# Side-chain swaps in a minibinder against RuvC

A lone tryptophan, the only one in the target sequence, marked this site on the crossover junction endodeoxyribonuclease RuvC. It sat in a sheet flanked by a helix and loops, and the binder was a 64-residue miniprotein. All structures and outcomes here were computed, and none was tested at the bench.

Target sequence: MIFLGLDPGLGTTGWGAITVEGNRLSHIANGQIRTDPSMALARRLALLHDALAAVIASHQPEMAAVEEVLGNSNAQSTLKLGQARGIALFSLAEAGLSVGEYHPNVVKKAVVGTGSADKKQVQAMVSRLLPGVKLAGPDAADALAVAITHAHHHASARGYARRVRAS

Starting binder: MKVKFYRRDGGYFIDYITKNNSKFSIFFTGIKNLEELREVFYEKYAPGETYEEEFVEELSEEDQ

Backbone model:
Amino acid sequence: MIFLGLDPGLGTTGWGAITVEGNRLSHIANGQIRTDPSMALARRLALLHDALAAVIASHQPEMAAVEEVLGNSNAQSTLKLGQARGIALFSLAEAGLSVGEYHPNVVKKAVVGTGSADKKQVQAMVSRLLPGVKLAGPDAADALAVAITHAHHHASARGYARRVRAS
Amino acid sequence: MKVKFYRRDGGYFIDYITKNNSKFSIFFTGIKNLEELREVFYEKYAPGETYEEEFVEELSEEDQ
């Protein structure tokens, strides 16, 4: 089962795709998407959508997830992050994907074992959980962490539901 | 439209710029050489398109 994680941002959007077979996680690909900051906002958002659509079409994920936005530090930055996240959600929904959304502390706990983990600890654990991975950049690492989190959450919920409902 | 296929830190990467001046960086698992990397690029990301290609077998600080 293929899981796609997204770390949206207007300057840089990270993405990461993994495959899950039972309890085994394997890396497929990861990358970063950058739009030119001199372009009009609407054009940057359209290009972000086009790029995400290409990633989705290329890897055909079955499950997708995005990290929750924790805004209120800088109003303009929060608005731009929300706009990029909105495009990420739209792109996934247009592709017919249900979307998991996770608080950053949930992602840290799922990957590192503590919600207070720092960014370097998250990156190190992503590399341990996905043997042989090289990272296109730090935003791609965060996106892979989101994908791993969703994979763990989905596997637990699906296993229980199958036993109760399947027969 | 420009694409660079390269090795860095023992991994295989693609950096490319579309006609819309968007910039992408990608790393794939299971790539054996730059020729396979090129094939994946045109198969998955740029079907039917032509890019100005650059191949760099290994990046170093002096080459940057």
């Amino acid at each position: 089962m293929i899981f796609l994680g997204l770390d949206p941002g207007l300057g840089t959007t990270g993405w990461g795709a993994i495959t899950v077979e039972g309890n085994r996680l394997s890396h497929i690909a990861n990358g970063q998407i950058r739009t030119d900051p001199s372009m009009a906002l609407a054009r940057r958002l359209a290009l972000l959508h086009d790029a995400l659509a290409a990633v989705i079409a290329s890897h055909q994920p079955e499950m997708a997830a995005v990290e929750e936005v924790l805004g209120n530090s800088n109003a303009q930055s929060t608005l731009k992050l929300g706009q990029a996240r909105g495009i990420a959600l739209f792109s996934l929904a247009e592709a017919g994907l249900s979307v998991g959304e996770y608080h950053p502390n949930v992602v840290k706990k799922a990957v590192v074992g503590t919600g207070s983990a720092d960014k370097k600890q998250v990156q190190a654990m992503v590399s341990r959980l996905l043997p042989g991975v090289k990272l296109a950049g730090p935003d791609a690492a965060d996106a892979l962490a989101v994908a791993i989190t969703h994979a763990h959450h989905h596997a637990s919920a699906r296993g229980y539901a199958r036993r109760v409902r399947a027969s | 439209m420009k694409v660079k296929f390269y090795r860095r830190d023992g991994g295989y990467f693609i950096d490319y710029i579309t006609k819309n001046n968007s910039k992408f960086s990608i790393f794939f698992t299971g790539i054996k050489n730059l020729e396979e990397l090129r094939e994946v690029f045109y198969e998955k990301y740029a079907p039917g398109e032509t890019y100005e290609e650059e191949f760099v077998e290994e990046l170093s600080e002096e080459d940057q």

Each candidate carried one swap in the binder and was compared with the parent, the best design up to that point.

1. Y45Q replaced a tyrosine in the binder's first helix with glutamine. The tyrosine had no assignable contacts, because the starting binder could not be placed reliably on RuvC. The swap was predicted to impair binding. This candidate had no dependable placement either, so there was no structural explanation to offer.

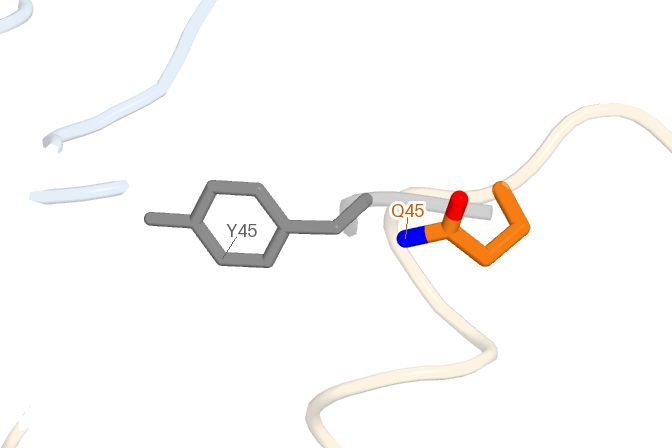
Y45Q, with the old binder laid onto the new pose, the old side chain gray and the new one orange; target residues, otherwise blue, were too distant to draw. In every panel, a dashed line is a polar contact in that particular model; the text goes by what most predictions agree on, which may be fewer bonds.

2. T29S removed a methyl group from a loop threonine, whose partners were likewise unknown. Predicted binding improved greatly, and this candidate became the parent. The binder now had a defined position, with S29 hydrogen-bonding to the side chain and backbone of target H27 and pairing its own backbone with target I28. Threonine's branched beta carbon may have hindered that close approach.

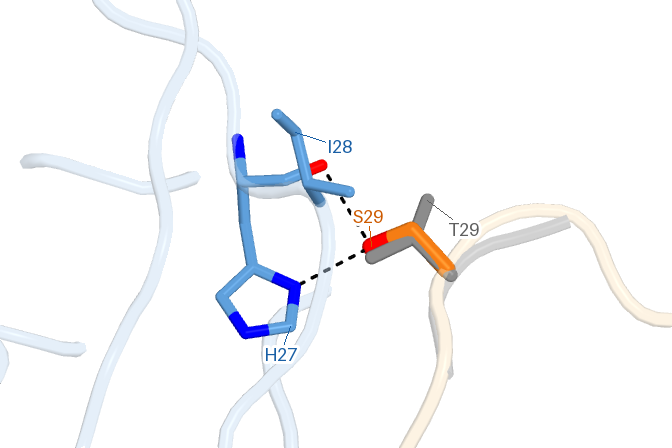
T29S beside target H27 and I28.

3. K44H changed a helix lysine that made two hydrogen bonds with target S58, one from its backbone and one from its side chain. Histidine was predicted to impair binding. It merely rested against S58, and although binder S29 gained packing against target H27, binder F28 lost target H59. The shorter ring probably could not reproduce lysine's reach.

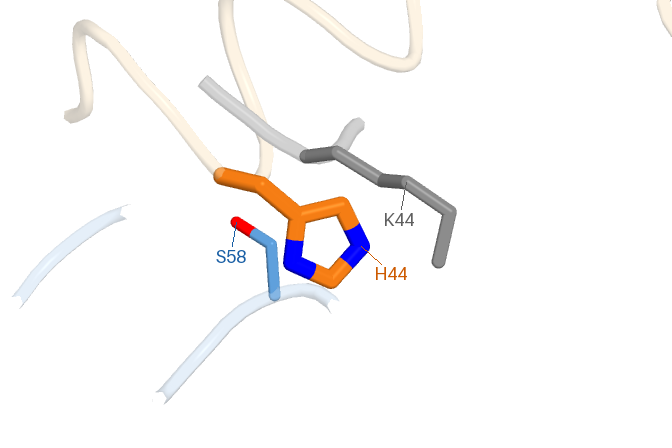
K44H with target S58.

4. F13M put methionine in the binder's second strand, where phenylalanine lay against target K134 and A136. The prediction was for severely impaired binding. No reliable complex remained, suggesting that a flexible chain could not replace the flat ring against this target loop.

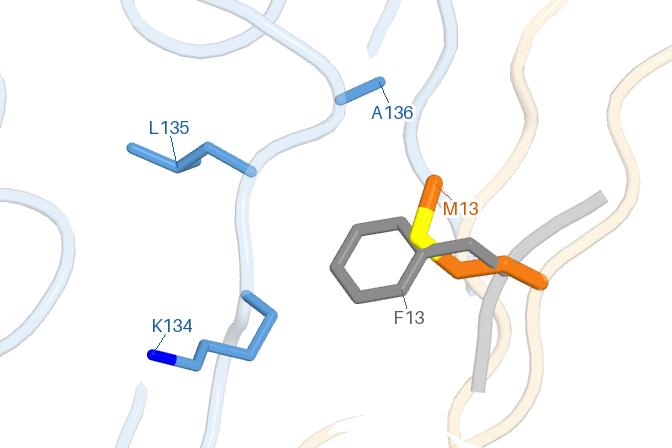
F13M near target K134, L135 and A136.

5. R8D reversed the charge of a first-strand arginine that only grazed target L135 and A136. It was predicted to impair binding sharply. The binder's placement became uncertain, which such light contacts hardly explained. Aspartate's charge or its poor fit in strands may have contributed.

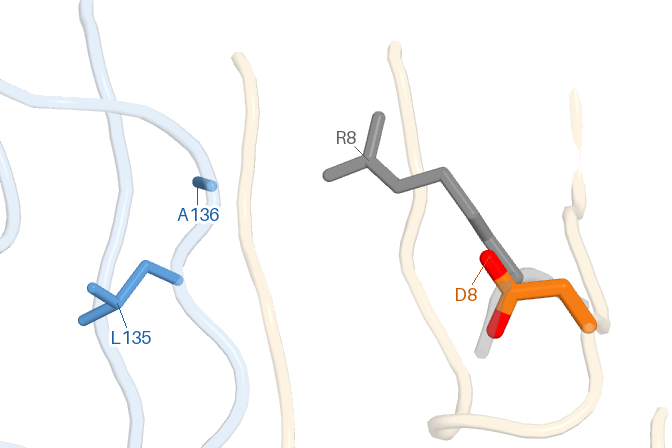
R8D laid onto the parent's pose, with target L135 and A136.

6. F13Y added a hydroxyl to the ring that rested on target K134 and A136. Modelled binding was greatly impaired. The candidate had no settled position, perhaps because the ring's surroundings offered neither room nor a hydrogen-bond partner for the extra oxygen.

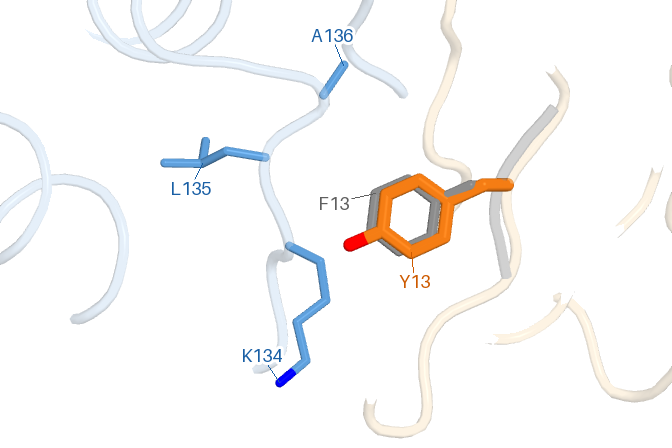
F13Y alongside target K134, L135 and A136.

7. R8L exchanged the arginine brushing target L135 and A136 for a hydrophobic side chain. This was predicted to impair binding. Leucine found no lasting partner, binder F13 lost target K134, and binder F27 shifted from target H27 and V133 toward L135 and A136. Taken with R8D, this suggested that the long, positive arginine helped seat its neighbours.

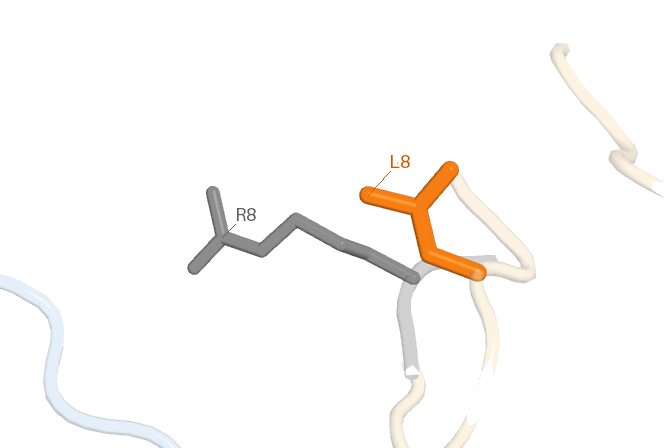
R8L, with the old binder laid onto the new pose and no target residue near enough to draw.

8. K23T altered a third-strand lysine whose backbone paired with that of target R34. Threonine impaired binding in the prediction. The backbone hydrogen bond survived, so the contacts did not explain the difference.

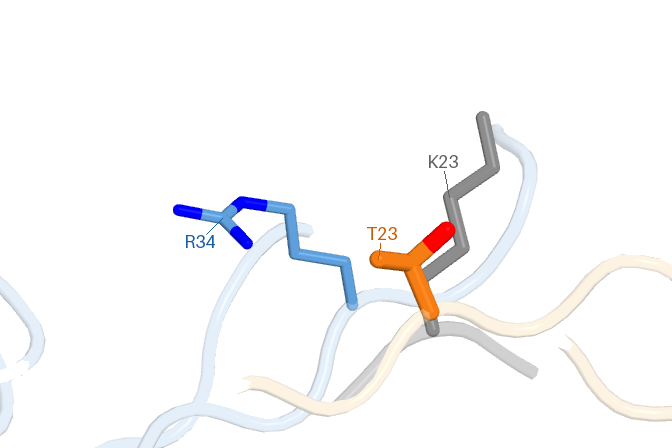
K23T next to target R34.

9. F27I replaced a third-strand ring that touched target H27, V133 and K134, at a position paired through its backbone with target N30. Binding was predicted to be impaired. Isoleucine kept N30 and K134 but traded H27 and V133 for L135 and A136. Its beta-branched shape may have fitted less comfortably, though the changed partners alone did not establish a cause.

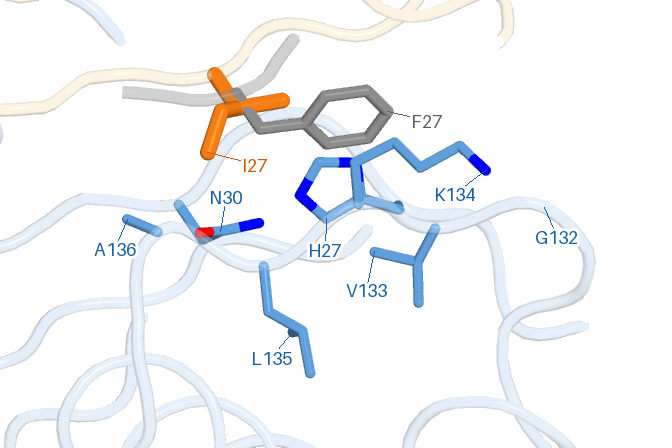
F27I among target H27, N30 and the loop from G132 to A136.

10. K44E put an acid in place of the lysine that hydrogen-bonded twice with target S58. The swap was expected to impair binding heavily. The binder could no longer be located with confidence. Glutamate's side chain cannot donate a hydrogen bond to a backbone carbonyl, and the reversed charge may explain why it fared worse than histidine.

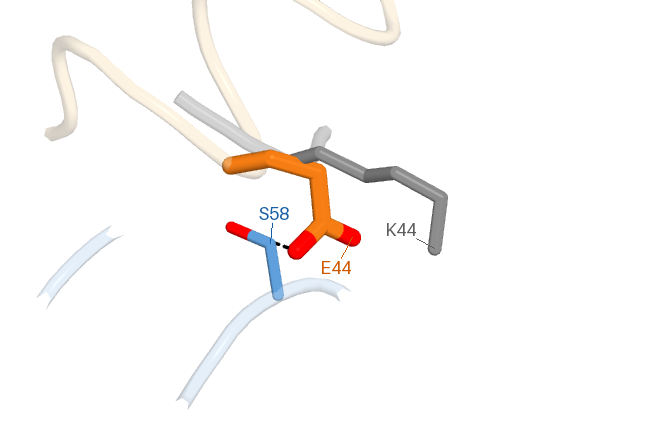
K44E beside target S58.

11. F13W enlarged the aromatic side chain lying on target K134 and A136. A large impairment of binding was predicted. No trustworthy arrangement emerged, and the indole was plausibly too bulky for the space that phenylalanine filled.

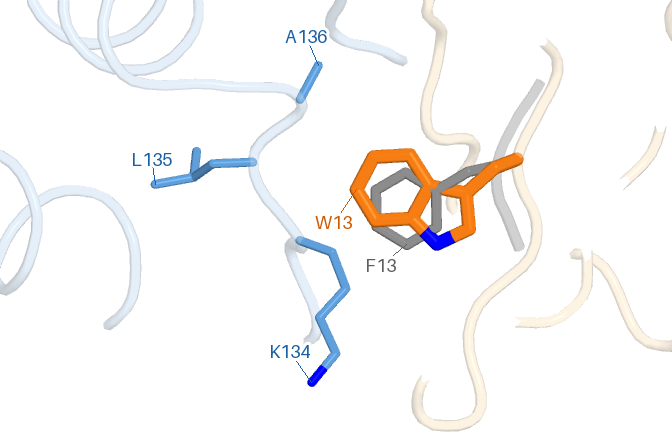
F13W with target K134, L135 and A136.

12. S25Y introduced a large ring midway along the third strand, where serine paired backbone to backbone with target Q32. It was predicted to impair binding severely. The complex became ill-defined, possibly because tyrosine crowded the two strands and kept their backbones apart.

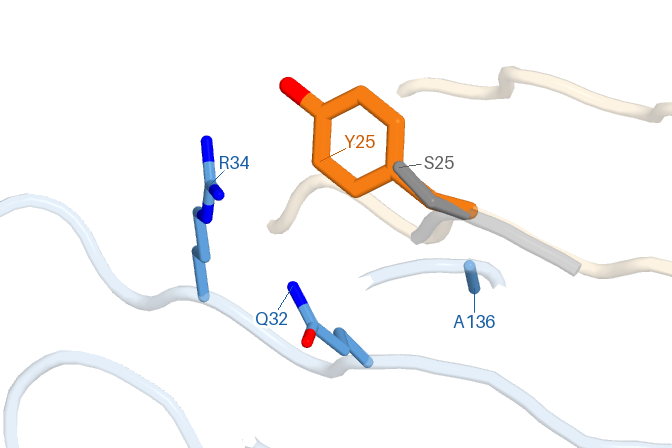
S25Y near target Q32, R34 and A136.

13. F13K substituted a charged chain for the phenylalanine contacting target K134 and A136. Computed binding was again greatly impaired, and the binder lacked a reliable position. Lysine may have been repelled by K134, but the four swaps here together pointed to a need for phenylalanine's particular shape and nonpolar surface.

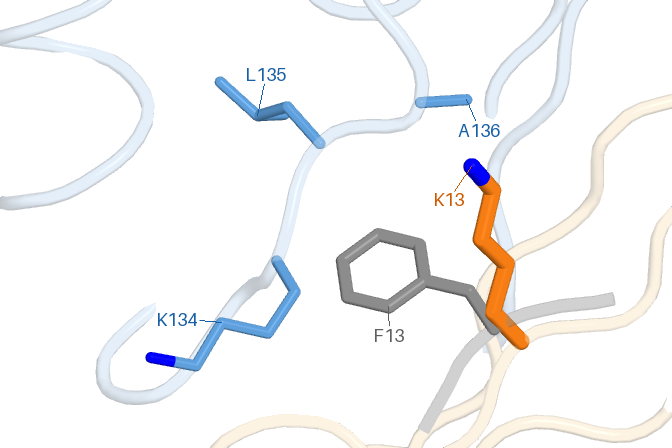
F13K beside target K134, L135 and A136.

14. S22V changed a serine near the start of the third strand that lightly touched target R34, T35 and L47. Valine was predicted to improve binding greatly, and the candidate became the parent, carrying S29 with it. V22 nestled against L47 on the target helix. It probably helped both by covering that leucine and by favoring a strand conformation.

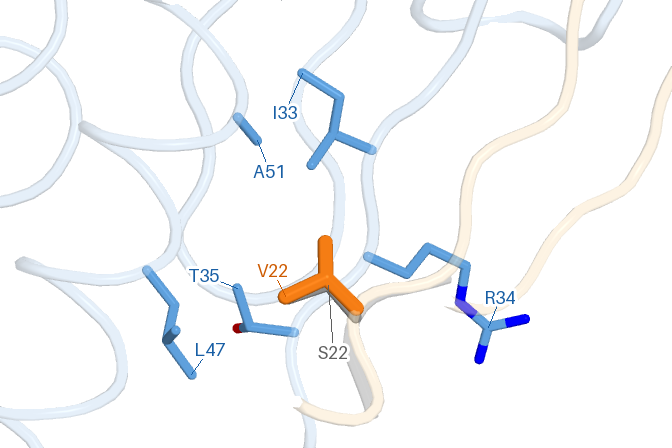
S22V among target I33, R34, T35, L47 and A51.

15. Y45M replaced the helix tyrosine, which in this parent leaned on target S58 and H59 and hydrogen-bonded to H59. Predicted binding was essentially unchanged, and the parent was kept. Methionine only skimmed target V55, S58 and H59, so the hydrogen bond seemed dispensable. Some nonpolar bulk may have been enough, which would fit the poorer result for glutamine, although that came from a different parent.

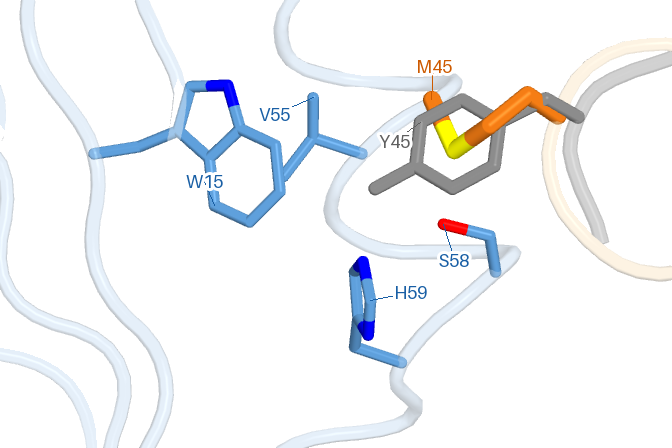
Y45M with target W15, V55, S58 and H59.

16. I26R placed arginine where a third-strand isoleucine sat against the target's tryptophan, W15. The swap was predicted to impair binding drastically. No credible placement remained, most likely because it pushed a charge into a hydrophobic contact.

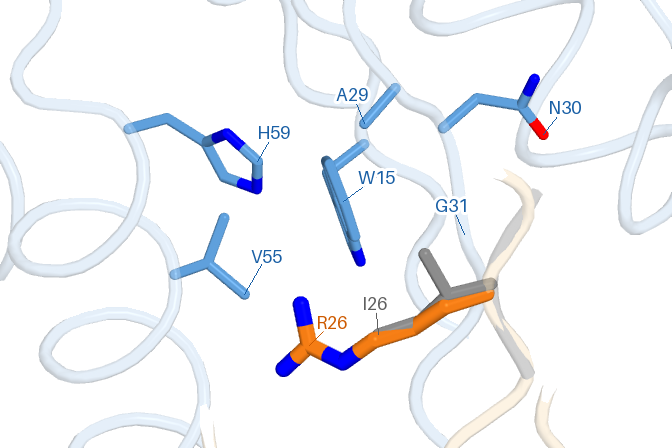
I26R amid target W15, A29, N30, G31, V55 and H59.

17. S29Q lengthened the loop serine that hydrogen-bonded to target H27 and paired with the backbone of target I28. Glutamine was predicted to improve binding, and it joined V22 in the new parent. Q29 lost the bond to the H27 backbone but kept the other two, packed against H27 and I28, and reached the backbone of target G132 with a new hydrogen bond. Its length apparently let it bridge strand and loop without threonine's branching near the backbone.

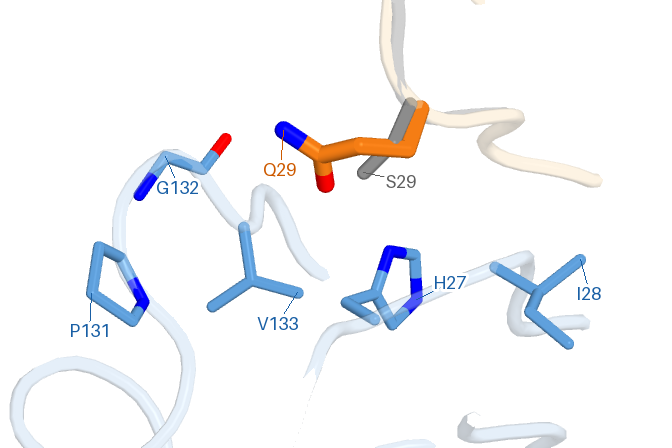
S29Q with target H27, I28, P131, G132 and V133.

18. F27Q put an amide in place of the ring contacting target H27, V133 and K134, at the position paired with target N30. The predicted effect on binding was about neutral, so the parent stayed. Glutamine kept the backbone pairing and K134 packing, and added hydrogen bonds to N30 and the K134 backbone, while binder R8 lost its bond to the backbone of target L135. The new polar contacts seemed to offset the losses.

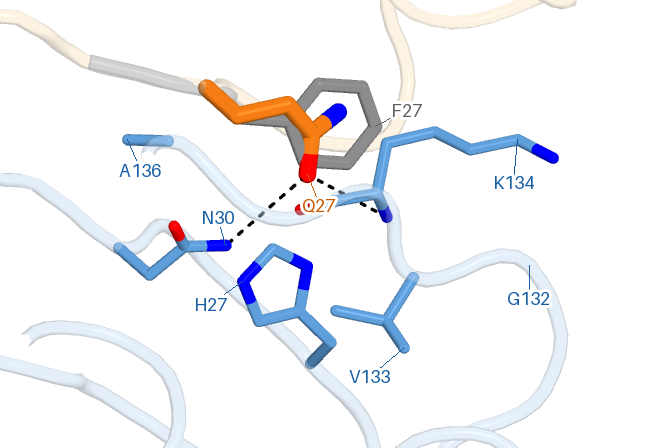
F27Q among target H27, N30, G132, V133, K134 and A136.

The best design overall was candidate 17, which differed from the start by S22V and T29Q. It had a confidently modelled interface and was predicted to bind far better than the starting binder.

Final binder: MKVKFYRRDGGYFIDYITKNNVKFSIFFQGIKNLEELREVFYEKYAPGETYEEEFVEELSEEDQ

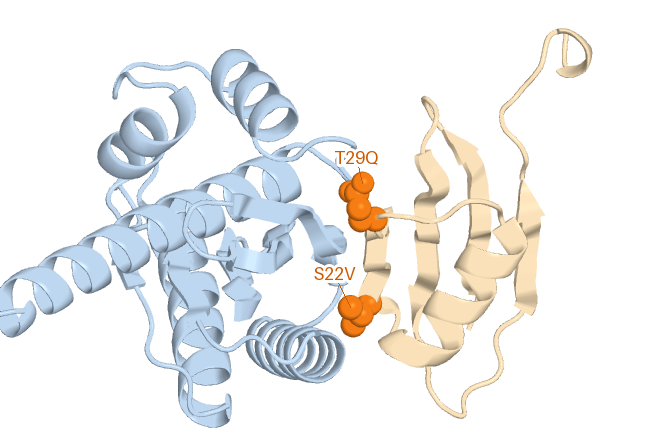
The whole final complex, with RuvC pale blue, the binder pale orange and the changed side chains, V22 and Q29, as orange spheres.

The predictions favored a binder that extended the RuvC sheet, with binder positions 23, 25, 27 and 29 pairing through their backbones with target R34, Q32, N30 and I28. The alternating positions supplied hydrophobic packing: binder V22 on target L47, F24 on I33 and A51, I26 on W15, and F28 on A29 and H59, although F24 and F28 were never varied. At position 29, glutamine was preferred to serine, and serine strongly to threonine.

Facing the target loop around K134, the predictions favored phenylalanine at binder position 13, arginine at 8, and either phenylalanine or glutamine at 27. Against target S58 and H59, they favored lysine at 44 and accepted tyrosine or methionine at 45. They weighed most heavily against every replacement tried for binder F13, acids at 8 or 44, a bulky ring at 25 and arginine at 26, and less heavily against the beta-branched swaps at 23 and 27.